How does a small antibody domain hold a surface that is greasy in the middle and charged at its rim? The target here is a bacterial DUF3658 domain-containing protein, possibly one domain of a longer chain. The site on it combines a helical face rich in methionine, alanine and other nonpolar side chains with nearby loops that carry acidic residues, a tryptophan and an arginine. Nonpolar side chains suit the first part, while the second asks for hydrogen bonds and matched charges. A side chain that suits one may be wasted on the other.

The binder is a nanobody, which reaches the target through three loops: CDR1, CDR2 and CDR3. Every structure and every binding effect described here comes from computation, not from experiment, so whether any of these designs really binds is unknown. Both chains are numbered sequentially from the first residue shown, not by an antibody scheme.

Target sequence: MVDAVVEQVDRFILGFANAHWQKVAMVIAVAMTSRDLEFPDDVDDAELVASRVVALIEGGLLECRGDPAEWRHSEVRLVAG

Starting nanobody, the first template: QVQLVESGGGLVQAGGSLRLSCAASGRTDDIFAMGWFRQAPGKEREFVAAIVWLNGGTYYADSVKGRFTISRDNAKNTVYLQMNSLKPEDTAVYYCAAIEIPTRRGARPELYDYWGQGTQVTVSS

Structure prediction before any mutation:
Amino acid sequence: MVDAVVEQVDRFILGFANAHWQKVAMVIAVAMTSRDLEFPDDVDDAELVASRVVALIEGGLLECRGDPAEWRHSEVRLVAG
Amino acid sequence: QVQLVESGGGLVQAGGSLRLSCAASGRTDDIFAMGWFRQAPGKEREFVAAIVWLNGGTYYADSVKGRFTISRDNAKNTVYLQMNSLKPEDTAVYYCAAIEIPTRRGARPELYDYWGQGTQVTVSS
């Protein structure tokens, strides 16, 4: 169950991201308004999305400029290749 | 500190239209979303509509879908509620509200950080 929501959020983030720099704040805003995502009641929805952005950067799937812990002030894009 | 000032309320005949405005001032940089709630006498405050500041995503209560439209003007830090096809049951005090913490649960009034003083909307039959 928890793994399913994490997988859903990761898929969403990677599906939204592209080769252009995009604000992490925008990734979060789109996630908060998307009808394609479902969050359990006991999960902090925005915090989960922010943490998955960081995890995807650490896993080498997203490139980051700015401090990834400061989602209001950072940007991401897909890693090429 | 954020201040919210509503305007545009008044008396209107059923079937008519009214446009509410809510101007935000103060520390507005961190606002995530703004919305409208309403409260009729003897009833609990109920969600009407909200708009996410950054991407313009909107939410509506089922009771107003298709009749009300929320919009924003980011340059003026202002949100609008266009209310069409008004019914007597839309009569209420309408409150503007703003939330800083991102959430999908924007219909829950307890999550909103700032509130206006309200504007009366009265729909006569």

What happens when Y59 in CDR2 becomes alanine and T103 in CDR3 becomes arginine, Y59A with T103R? The calculation strongly disfavors the pair, and the template stays. In the template, the binder's Y59 rests against the target's T33, and its side chain hydrogen-bonds to the backbone of M32; T103 only grazes M32 and D45. The variant yields no reliable placement, so its new contacts can't be read. Alanine has neither the ring nor the hydroxyl of tyrosine, which may be part of the loss, but the two replacements are not separated.

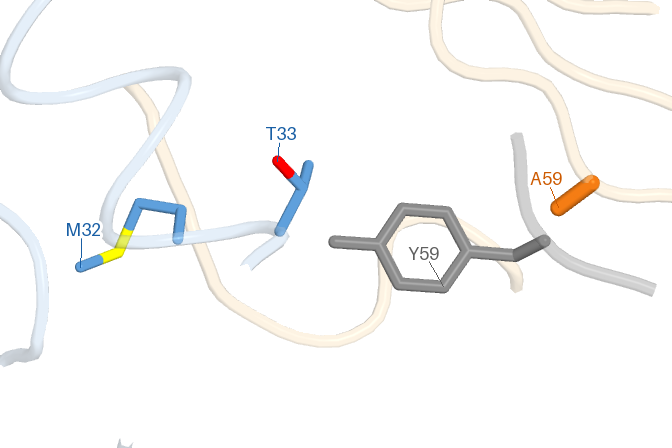
Y59A near the target's M32 and T33, with the old side chain in gray, the new one in orange and the target's residues in blue. These views use one predicted model apiece and draw its polar contacts as dashes; the text goes by what most predictions agree on, which may be fewer bonds.

Can the binder take an acid in CDR2 and a histidine in CDR3, L54D with R104H? This variant is disfavored by the calculation, plainly though not extremely, and it is not carried forward. L54 lies against the target's A25, M26 and A29, a nonpolar patch. R104 does more varied work: its side chain hydrogen-bonds to the backbone of A31, S34 and L37 and touches M32, L37, F39 and D45, while its own backbone bonds to D45. No trustworthy pose shows what replaces this. A likely cost is the charge that aspartate brings to a greasy patch, though R104H may share the blame.

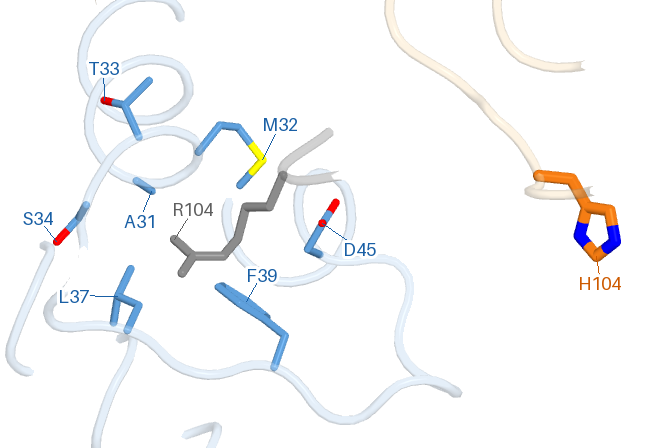
R104H, laid onto the earlier design's pose, near the target's A31, M32, S34, L37, F39 and D45.

Would two tyrosines serve, G57Y in CDR2 and R105Y in CDR3? The calculation turns strongly against them, and the template is unchanged. G57 has only a marginal contact with the target's T33. R105 is much busier: its side chain hydrogen-bonds to the backbone of P40 and V43 and forms a salt bridge with D45. The variant's pose is too uncertain to interpret, but tyrosine has no positive charge to offer D45, a plausible reason for the drop. How much G57Y adds is unknown.

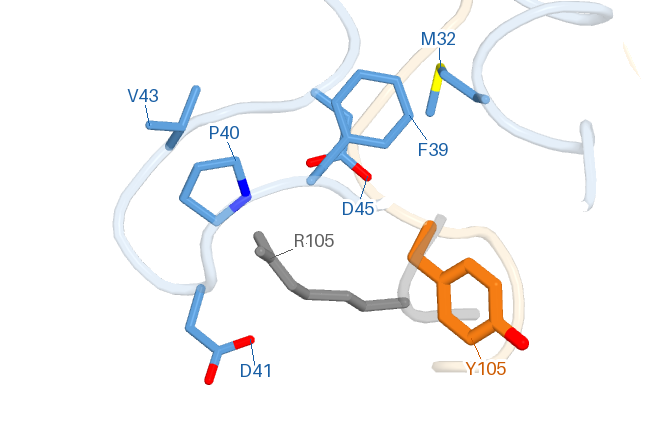
R105Y near the target's F39, P40, D41, V43 and D45.

What if F32 in CDR1 becomes isoleucine while E100 in CDR3 becomes leucine, F32I with E100L? Again the pair is strongly disfavored, and the template remains. F32 sits on the target's A29 and M32, while E100 bonds to R72 through its backbone rather than its side chain. No dependable arrangement emerges for the variant. Isoleucine is still nonpolar but lacks the flat aromatic ring, so lost ring contact is one possible explanation; the pair can't show whether E100L matters as well.

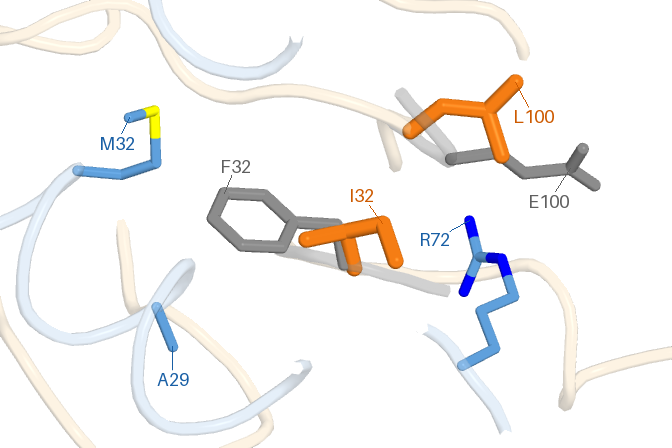
F32I and E100L, laid onto the earlier design's pose, near the target's A29, M32 and R72.

Does a small nonpolar side chain help where CDR2 has none, G57V? Here the calculation favors the replacement, and the variant becomes the template. V57 now rests against the target's T33, which G57 hardly met. The gain has a price: N55 no longer touches A29, and Y59 loses its hydrogen bond to the backbone of M32. Since this is a single replacement, the predicted improvement belongs to it, probably because valine offers T33 a nonpolar surface that glycine lacks.

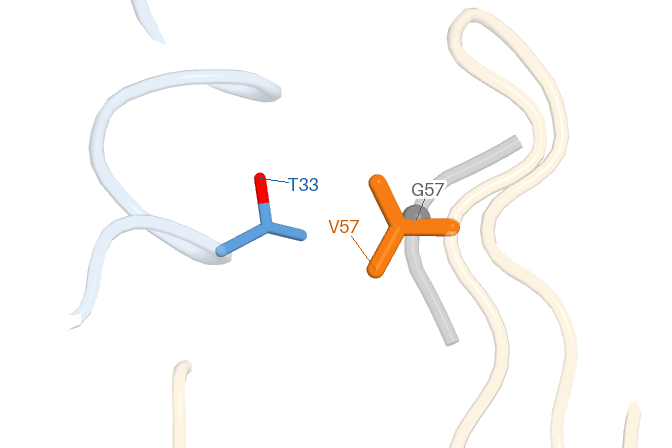
G57V near the target's T33.

How much do two polar loop residues matter, tested by D30S in CDR1 and N55G in CDR2? Quite a lot, it seems: the pair is strongly disfavored, and the template with V57 is kept. D30 touches the target's R72 and bonds to it through its backbone. N55 touches M26 and hydrogen-bonds to T33. The variant has no pose worth reading, but glycine has no side chain with which to make N55's contacts. That is a reasonable suspicion, not proof, because D30S changes at the same time.

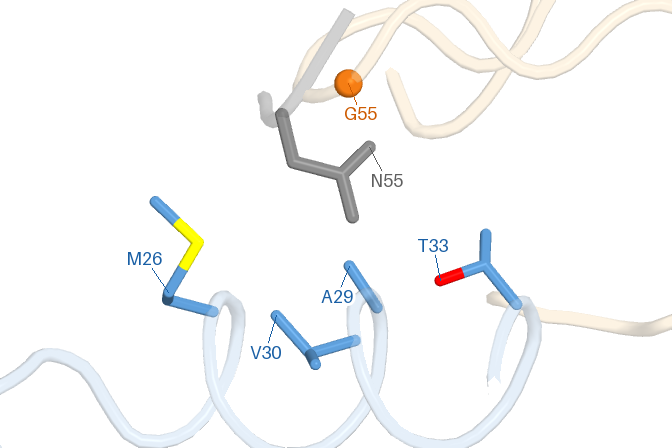
N55G near the target's M26, A29, V30 and T33.

Can L54 in CDR2 be trimmed to valine while E100 in CDR3 swaps its acid for an amide, L54V with E100Q? The calculation disfavors this pair, and the template stands. V54 still meets the target's M26 but gives up A25, as might be expected of a shorter side chain. Q100 keeps the backbone hydrogen bond to R72. Elsewhere, D30 loses its hold on R72. These losses agree with the poorer result, without showing which replacement causes it.

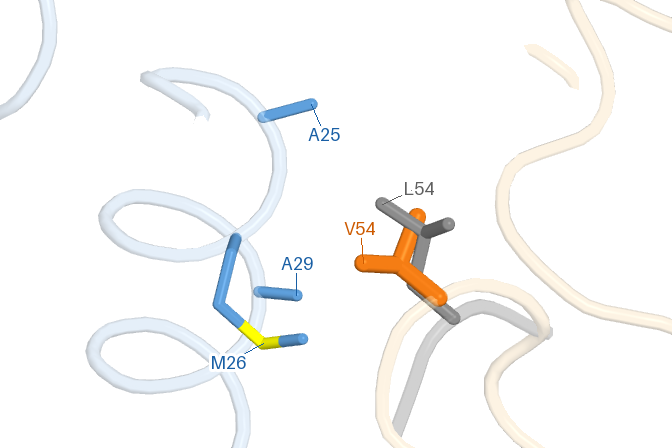
L54V near the target's A25, M26 and A29.

If shorter is one direction, what about larger and aromatic at the same place, L54F alone? This is strongly disfavored, and L54 stays in the template. The leucine lies against the target's A25 and M26; where the phenylalanine would go is not predicted with any confidence. Both side chains are nonpolar, so greasiness isn't the issue. The extra bulk may simply not fit, and with no second replacement the effect is L54F's own.

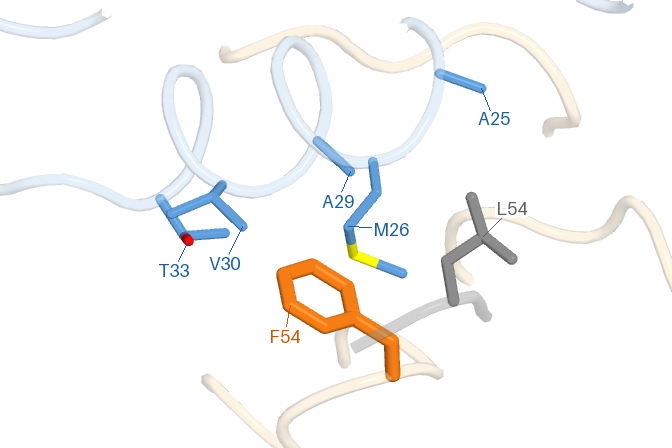
L54F near the target's A25, M26, A29, V30 and T33.

Could two nonpolar replacements hold the site, Y59L in CDR2 and P102I in CDR3? The calculation is strongly against the pair, so the template is retained. Y59 touches the target's T33, and P102 nestles among I28, A46 and W71. The predicted pose of the variant can't be trusted. Leucine lacks tyrosine's ring and hydroxyl, but isoleucine is as nonpolar as proline, so the contacts give no clear reason for the size of the fall.

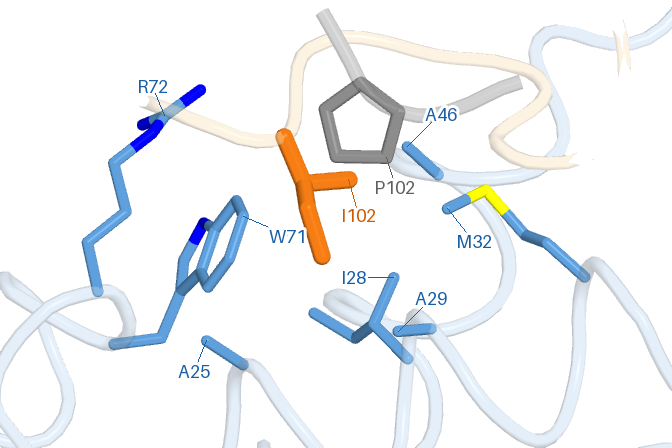
P102I near the target's I28, A29, A46, W71 and R72.

What does a positive charge do at P102 when L54 changes as well, L54F with P102R? The pair is strongly disfavored and is set aside. P102 sits against the target's I28, A46 and W71, a largely nonpolar pocket that seems a poor home for arginine's charge. Yet L54F alone already brings a fall of this kind, so P102R can't be judged from this variant, whose pose is again unclear.

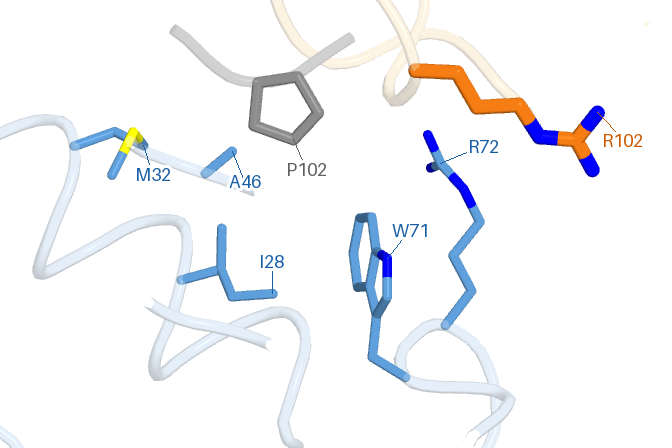
P102R, laid onto the earlier design's pose, near the target's I28, M32, A46, W71 and R72.

Are the charges at D30 in CDR1 and R104 in CDR3 tuned precisely, or will D30Q with R104K do? The calculation neither favors nor disfavors the exchange, and the template is kept. Q30 still touches the target's R72 but loses the backbone hydrogen bond. K104 keeps the positive charge, the contacts with M32 and F39, and side-chain hydrogen bonds to the backbone of S34 and L37, though not A31. T103 also gains a hydrogen bond to D45. The similar contacts fit the level result, although opposite effects could be canceling.

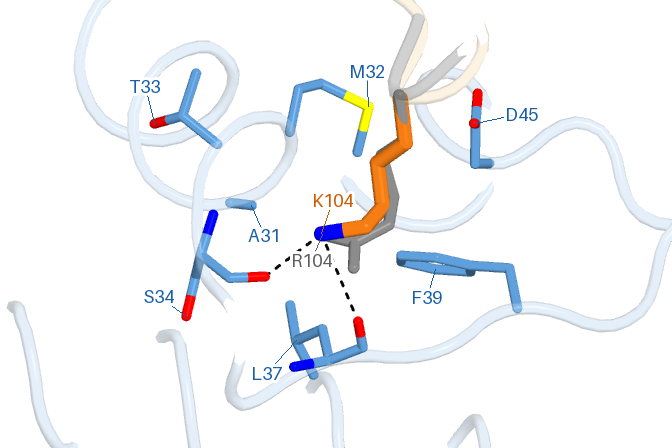
R104K near the target's A31, M32, S34, L37, F39 and D45.

Can residues away from the contact surface matter, as in W53L in CDR2 with I101T in CDR3? The calculation favors this pair, and it enters the template. Neither W53 nor I101 holds a steady contact with the target, and neither do L53 and T101. The interface therefore offers no explanation, and the credit can't be divided between them.

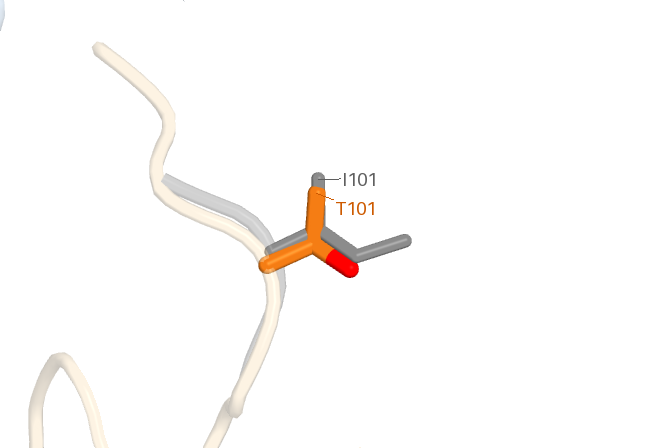
I101T, with no target residue close enough to be drawn.

Does CDR3 need the long, charged R104, or can it take R104T together with G106V? The variant is favored by the calculation and becomes the template. The side-chain bonds of R104 to the backbone of A31, S34 and L37 disappear. T104 still touches the target's M32, F39 and D45, keeps the backbone hydrogen bond to D45 and adds one from its side chain. Nearby, T103 bonds to D45, and R105 bonds to the backbone of P40 and V43, while N55 leaves M26. Threonine's small polar side chain appears to suit D45, but G106V, which has no steady target contact, may also contribute.

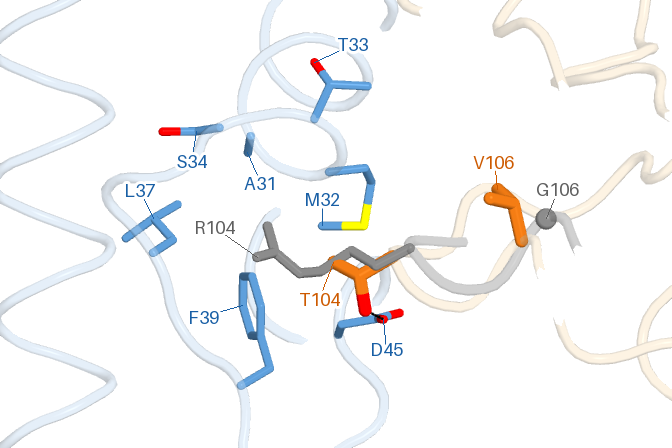
R104T and G106V near the target's A31, M32, S34, L37, F39 and D45.

How do V57S in CDR2 and T103Y in CDR3 fare together? They are strongly disfavored, leaving the template as it was. V57 touches the target's T33, and T103 hydrogen-bonds to D45. No firm pose replaces them. Tyrosine also carries a hydroxyl, so its greater size is a likelier problem than its polarity, while serine offers T33 less nonpolar surface. Either could be responsible.

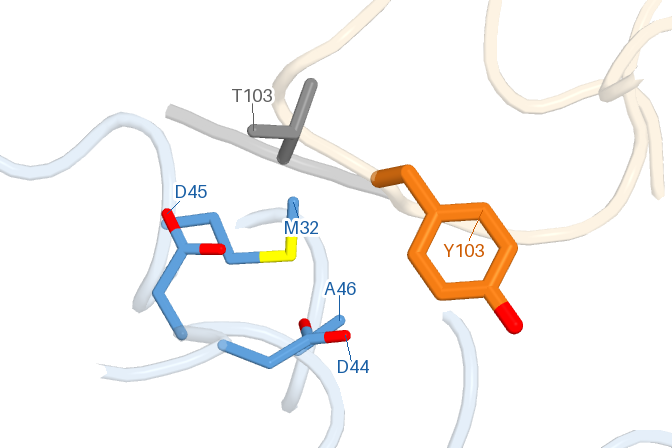
T103Y near the target's M32, D44, D45 and A46.

Is the negative charge of D30 in CDR1 needed, given D30N alone? The calculation sees little difference, and the template keeps D30. The aspartate forms a salt bridge with the target's R72, bonds to it through its backbone and touches it; N30 retains only the touch. This suggests that the charge pairing adds little to the predicted binding here.

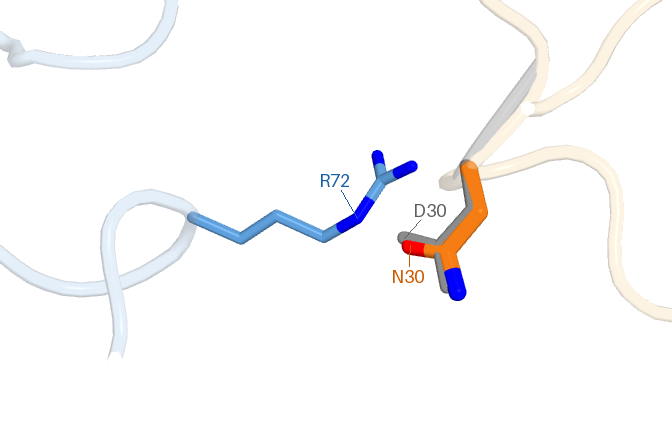
D30N near the target's R72.

What if two CDR2 side chains shrink together, V52A with L54V? The calculation favors the pair, and the variant becomes the template. A52 only skims the target's T33, where V52 sat firmly, and V54 trades A25 and M26 for V30 while keeping A29. Around them, F32 and N55 now touch T33, and P102 reaches A29. In exchange, D30 and E100 let go of R72. Smaller side chains may let the loops settle more closely on the helix, but L54V was disfavored alongside E100Q, so its effect depends on its company.

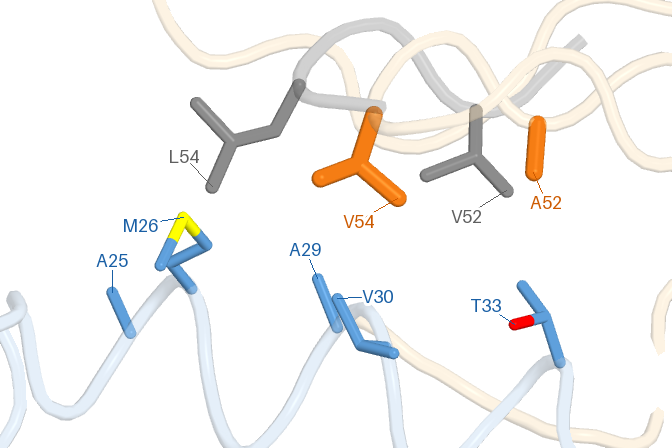
V52A and L54V near the target's A25, M26, A29, V30 and T33.

This last template is the best design overall, strongly favored by the calculation over the starting nanobody, with a confidently predicted interface.

Final nanobody: QVQLVESGGGLVQAGGSLRLSCAASGRTDDIFAMGWFRQAPGKEREFVAAIALVNGVTYYADSVKGRFTISRDNAKNTVYLQMNSLKPEDTAVYYCAAIETPTTRVARPELYDYWGQGTQVTVSS

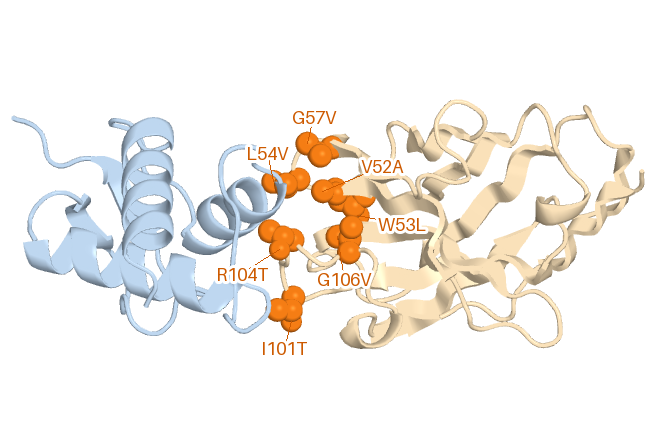
The whole final complex, with the target in pale blue, the binder in pale orange and the side chains that differ from the start as orange spheres.

What does this target want from a binder? On its helical face, the predictions favor modest nonpolar side chains. Valine at binder position 57 is the clearest case, meeting the target's T33. At position 54, phenylalanine is clearly too much, aspartate looks unwise, and valine does well only beside V52A. F32 covers A29, M32 and T33, and P102 meets I28, A29 and W71; every variant that alters either one fares badly, but always with a second replacement. N55, which bonds to T33, is best kept on similarly shared evidence. So is Y59, although it has no notable contact in the final model.

On the acidic side, the predictions favor a positive charge at position 105, where R105 pairs with D45 and bonds to the backbone of P40 and V43. Position 104 is more forgiving: lysine is tolerated and threonine does well, each tested with a partner. T103 also bonds to D45, and larger side chains there appear only in disfavored pairs. A grip on the target's R72 seems optional, since losing D30's charge changes little and the final design lets that arginine go. The predictions favor compact nonpolar contacts on the helix, small polar groups and one well-placed arginine near D45, and caution about adding bulk or charge to the greasy center.